The target is a DUF2922 domain-containing protein from Clostridium gasigenes.

Target sequence: MVERVLNMKFNDAAEGKFTFAIKDVKPEIKDEDIATAMESIITKDIFLSKGGKLRTKAEAKIVTKETTDVAL

Starting nanobody, numbered sequentially along the chain: AVQLQASGGGFVQPGGSLRLSCAASGFTGPILGMGWFRQAPGKEREFVSAIEVDDDSTYYADSVKGRFTISRDNSKNTVYLQMNSLRAEDTATYYCAALAIDFGSRGLLPVEVYWGQGTQVTVSS

Every structure and outcome here reflects a computed prediction of the interface, not a laboratory measurement.

Q: What happens when the binder's CDR3 takes F103Y and L108S?

A: The pair is computed to be favorable and gives the new working design. Phe103 rests against target Ile22, whereas Tyr103 finds no lasting partner. Ser108 gives up leucine's contact with target Ile29 but adds a hydrogen bond to target Asp33. A hydroxyl plausibly suits that acidic neighbor, though neither mutation is tested alone.

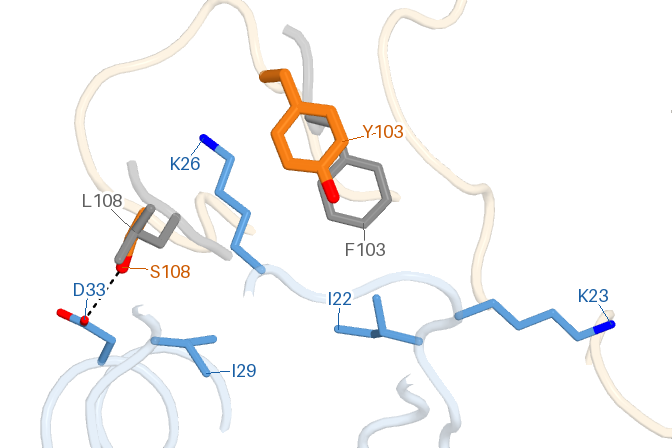
L108S and F103Y appear near target Ile22, Ile29 and Asp33, with old side chains gray, new ones orange and target residues blue. Only one of the repeated predictions is pictured each time, with dashes for its possible hydrogen bonds; the discussion ignores those that don't recur across predictions.

Q: How do V111E and E112D fare in the same loop?

A: They bring a large predicted loss. Val111 lies against target Ala37 and Ile41, and Glu112 forms a salt bridge with target Lys44; the variant cannot be placed reliably. Burying a charge, shortening the acid's reach, or both may be responsible.

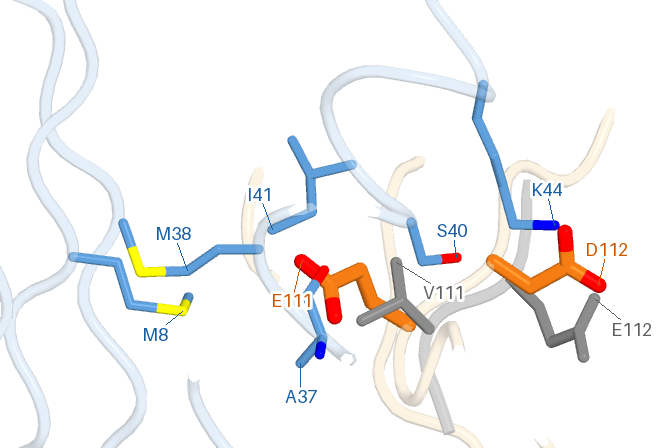
V111E and E112D are overlaid on the earlier pose near target Ala37, Ile41 and Lys44.

Q: What about Y59R in CDR2 with L99Y in CDR3?

A: This round is computed to be unfavorable. Tyr59 meets target Phe18 and Ser49, while Leu99 nestles among target Phe20, Ile41, Ile46 and Phe47. The new contacts are uncertain, but that oily cluster may resist a larger, partly polar side chain.

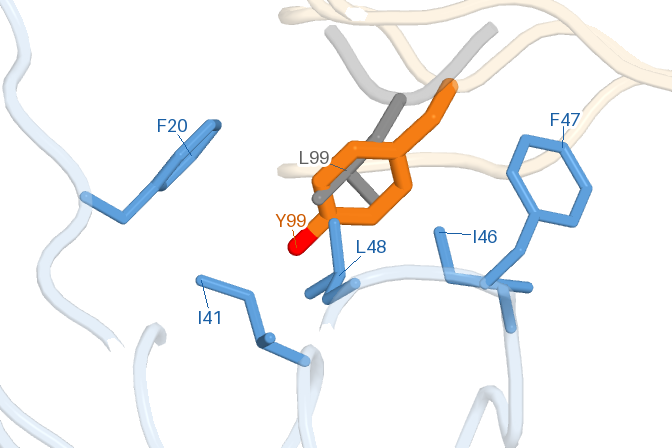
L99Y is shown among target Phe20, Ile41, Ile46 and Phe47.

Q: Suppose CDR1 takes G35Q and CDR3 takes L109R?

A: The predicted loss is large, and no convincing arrangement emerges. Gly35 only grazes target Phe47, and Leu109 covers target Ile22, Ile29 and Ala37. Glutamine may crowd the first site, while arginine's charge seems ill suited to the nonpolar second.

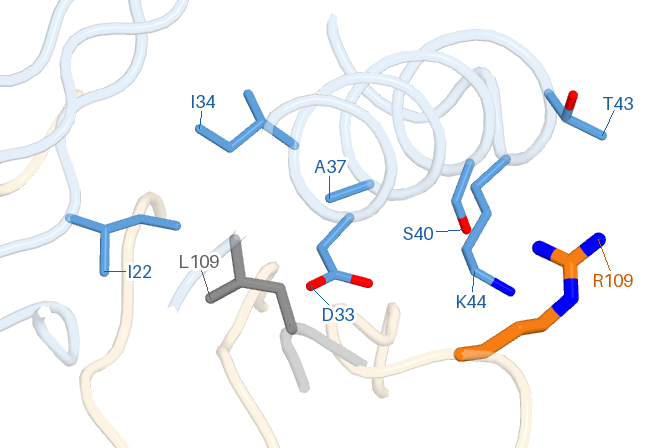
L109R is overlaid on the earlier pose near target Ile22, Ile34 and Ala37.

Q: What follows from G35Y, E52S and V111L, one in each CDR?

A: A predicted loss follows. Gly35 skims target Phe47, Glu52 skims target Thr19 and Phe20, and Val111 meets the target helix at Ala37 and Ile41. Added bulk at binder position 35 or 111 could interfere, but the variant's placement is too uncertain to tell.

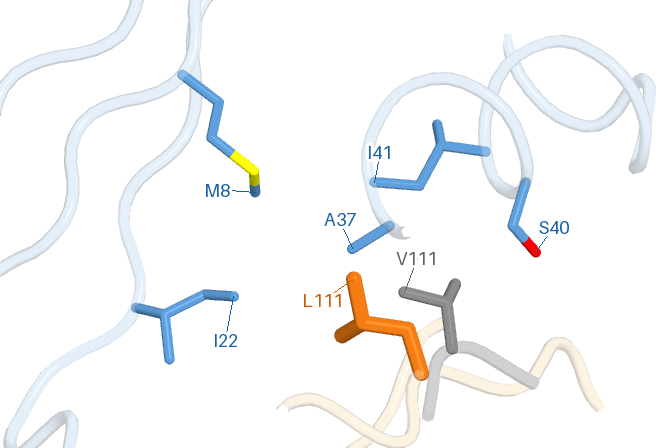
V111L is shown beside target Ala37, Ser40 and Ile41.

Q: And if V111L is paired with S108R, also in CDR3?

A: That is computed to be unfavorable too, with no dependable pose. Arginine removes the serine hydroxyl that bonds to target Asp33, and leucine enlarges the side chain facing target Ala37 and Ile41. Being hydrophobic may not suffice if the shape differs.

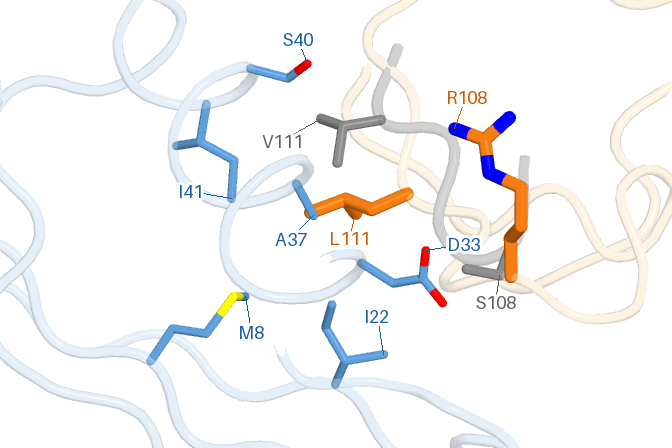
V111L and S108R are shown near target Asp33, Ala37 and Ile41.

Q: How does the binder respond to L32V in CDR1 with A97G and V113P in CDR3?

A: It suffers a large predicted loss. Leu32 contacts target Phe20 and Ile22, Ala97 brushes target Ile46, and Val113 leans on target Lys44 and Ile46. The variant's contacts are unresolved; shorter side chains may leave gaps, and proline may distort the backbone.

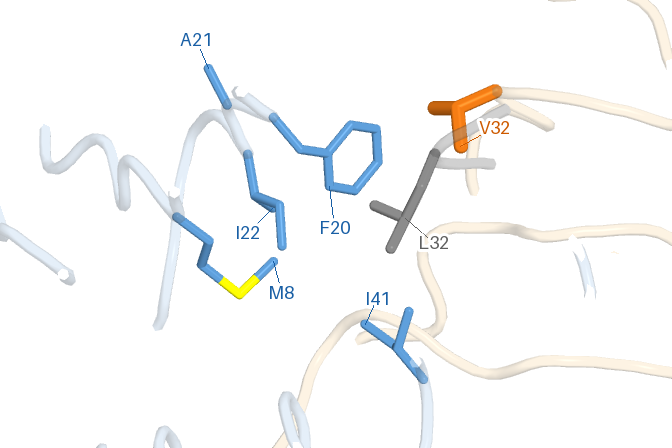
L32V is shown beside target Phe20, Ile22 and Ile41.

Q: What does L109I do on its own in CDR3?

A: It is computed to be about neutral, so the working design keeps leucine. Isoleucine retains target Ile29 and Ala37 while trading target Ile22 for Ile34. This patch appears to accept either hydrophobic shape.

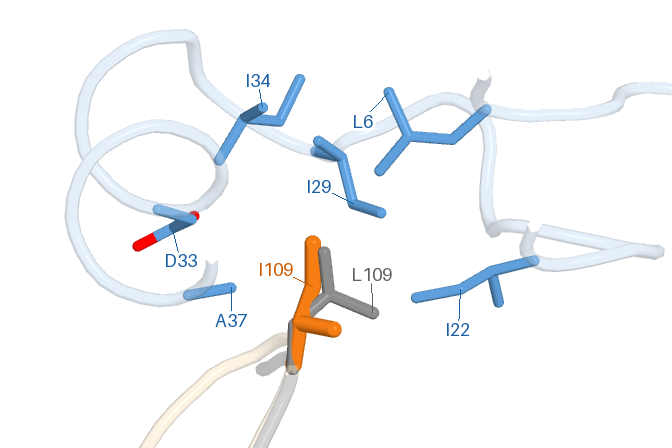
L109I is shown among target Ile22, Ile29, Ile34 and Ala37.

Q: What if L99D accompanies L109I?

A: Now there is a large predicted loss, without a trustworthy pose. Because L109I alone is neutral, L99D is the likely cause. Aspartate would have to shed water to sit among target Phe20, Ile41, Ile46 and Phe47, whose side chains cannot compensate its charge.

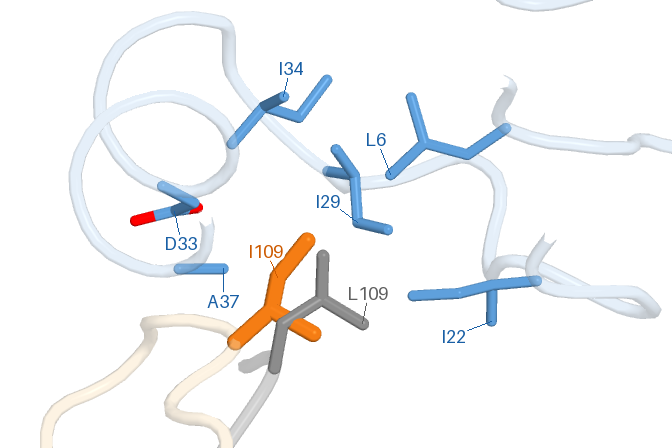
L109I is shown near target Ile29, Ile34 and Ala37.

Q: How does L99D fare alongside Y59L in CDR2 and V113M in CDR3?

A: The combination is computed to be unfavorable. Aspartate again replaces the leucine in the oily cluster, while the side chains facing target Phe18 and Lys44 also change. With the new geometry unclear, contacts cannot explain why this loss is milder than the previous one.

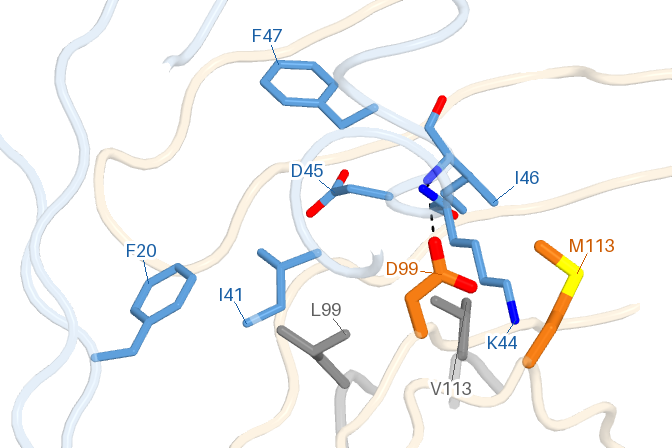
L99D and V113M are shown near target Phe20, Lys44, Ile46 and Phe47.

Q: What comes of G33M in CDR1 and V111Q in CDR3?

A: The result is a predicted loss. Gly33 lightly touches target Phe47, where methionine may lack room, and glutamine replaces the valine against target Ala37 and Ile41. No reliable pose emerges, but every replacement of binder Val111 is larger and accompanies a loss, suggesting a tight site.

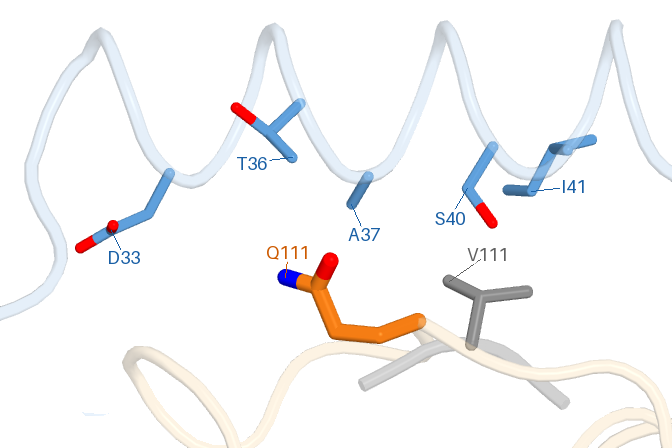
V111Q is shown beside target Ala37, Ser40 and Ile41.

Q: What about E52K in CDR2 with R106G in CDR3?

A: This is a predicted gain, and both mutations join the working design. Where Glu52 hardly reaches the target strand, Lys52 lies along its Phe18 and Phe20 and hydrogen-bonds to the backbone of its Thr19. Lysine's long hydrocarbon stem and terminal amine plausibly suit that setting. Binder Asp54 also gains a bond to the target Ala21 backbone, although binder Leu109 leaves target Ile29 and the salt bridge to target Lys44 disappears. Binder position 106 has no steady contact before or after, yet glycine could contribute through loop shape.

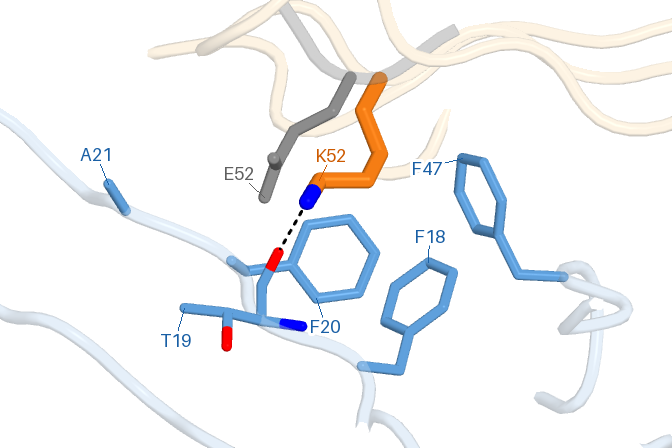
E52K is shown beside target Phe18, Thr19 and Phe20.

Q: What does P30I alone do in CDR1?

A: It is computed to be favorable and is carried forward. Pro30 scarcely meets target Ile22, whereas Ile30 settles against it, probably extending the hydrophobic contact. Elsewhere, binder Leu32 reaches target Ile41, and binder Tyr103 meets target Ile29 and hydrogen-bonds to the target Lys26 backbone. Binder Ser108 lets go of target Asp33, so that bond seems dispensable.

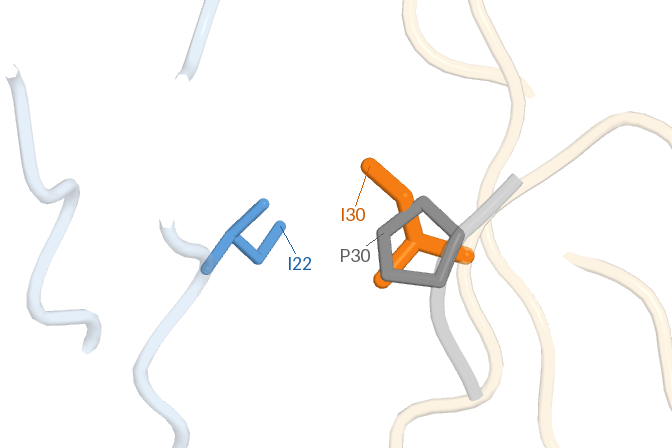
P30I is shown beside target Ile22.

Q: Suppose CDR2 takes A50W and D54V?

A: A large predicted loss results. Ala50 sits on target Phe47, but Trp50 lies on target Leu48 and Ser49 in a shifted pose. Val54 touches target Phe20 and cannot reproduce aspartate's bond to the target Ala21 backbone. Binder Lys52 exchanges its bond to target Thr19 for a salt bridge with target Asp45. The new contacts apparently fail to repay the lost bonds along the strand.

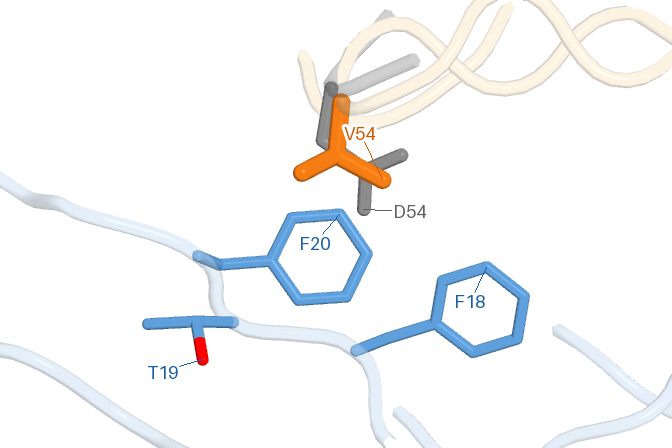
D54V is shown near target Phe18, Thr19 and Phe20, with the old binder overlaid on the new pose.

Q: How do A97L, A100S and D102S fare in CDR3?

A: Together they yield a predicted gain and enter the working design. Leu97, like alanine, only brushes target Ile46, and binder positions 100 and 102 have no lasting target contact before or after. Binder Leu32 even loses target Ile41, so the contacts do not explain this result.

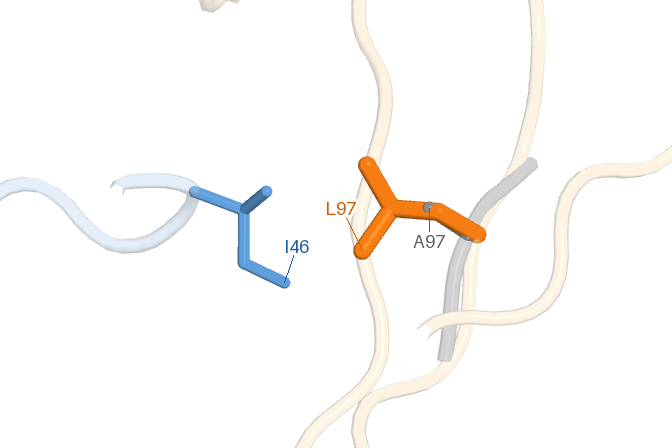
A97L is shown beside target Ile46.

Q: What happens with A50R and Y59P in CDR2?

A: They are computed to be unfavorable and are left behind. Arg50 still meets target Phe47, but Pro59 loses tyrosine's contacts with target Phe18 and Ser49. The binder shifts, and its Lys52 no longer bonds to target Thr19. Both larger replacements of binder Ala50 accompany a shift, hinting at limited room, though the missing ring may matter too.

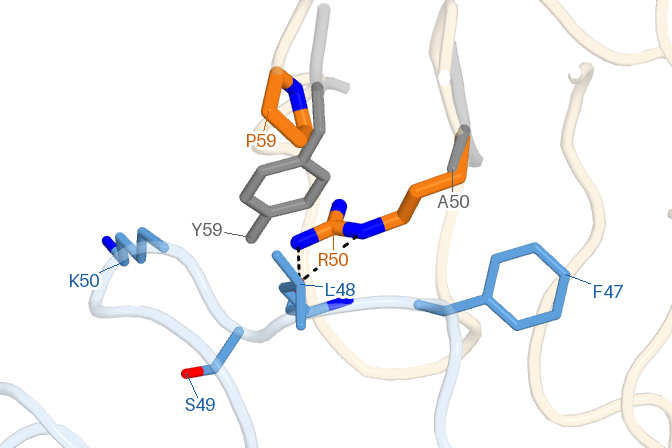
Y59P and A50R are shown near target Phe47, Leu48 and Ser49, with the old binder overlaid on the new pose.

The best design carries P30I, E52K, A97L, A100S, D102S, F103Y, R106G and L108S. It represents a large predicted gain over the start, with moderate confidence in its modelled interface.

Final sequence: AVQLQASGGGFVQPGGSLRLSCAASGFTGIILGMGWFRQAPGKEREFVSAIKVDDDSTYYADSVKGRFTISRDNSKNTVYLQMNSLRAEDTATYYCLALSISYGSGGSLPVEVYWGQGTQVTVSS

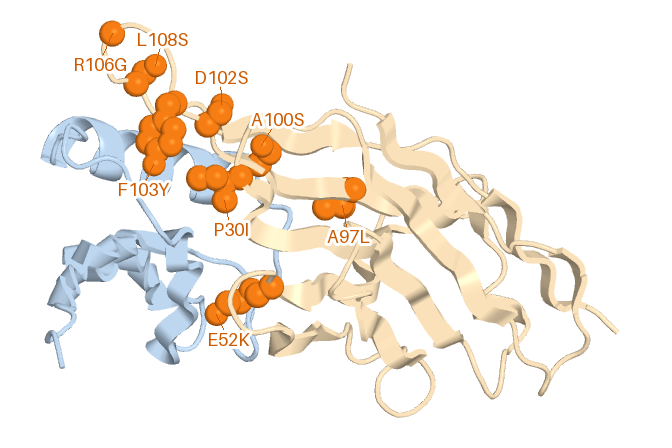
The final complex shows the target in pale blue and the binder in pale orange, with mutated side chains as orange spheres.

The predictions favor a hydrophobic binding face edged with hydrogen bonds to the target's backbone. Binder Ile30, Leu32, Leu99 and Ile101 cover target Phe20 and Ile22, while binder Phe37, Leu99 and Val113 surround target Ile46. Against the target helix, they favor leucine or isoleucine at binder position 109 and a compact valine at 111. Binder Lys52, Asp54 and Tyr103 supply the hydrogen bonds, and binder Tyr59 keeps a ring against target Phe18.

The clearest thing to avoid is an acidic side chain at binder position 99. Less certainly, because those mutations come in combinations, the predictions disfavor charge at binder positions 109 and 111, bulk at 33, 35 and 50, and proline at 59 or 113.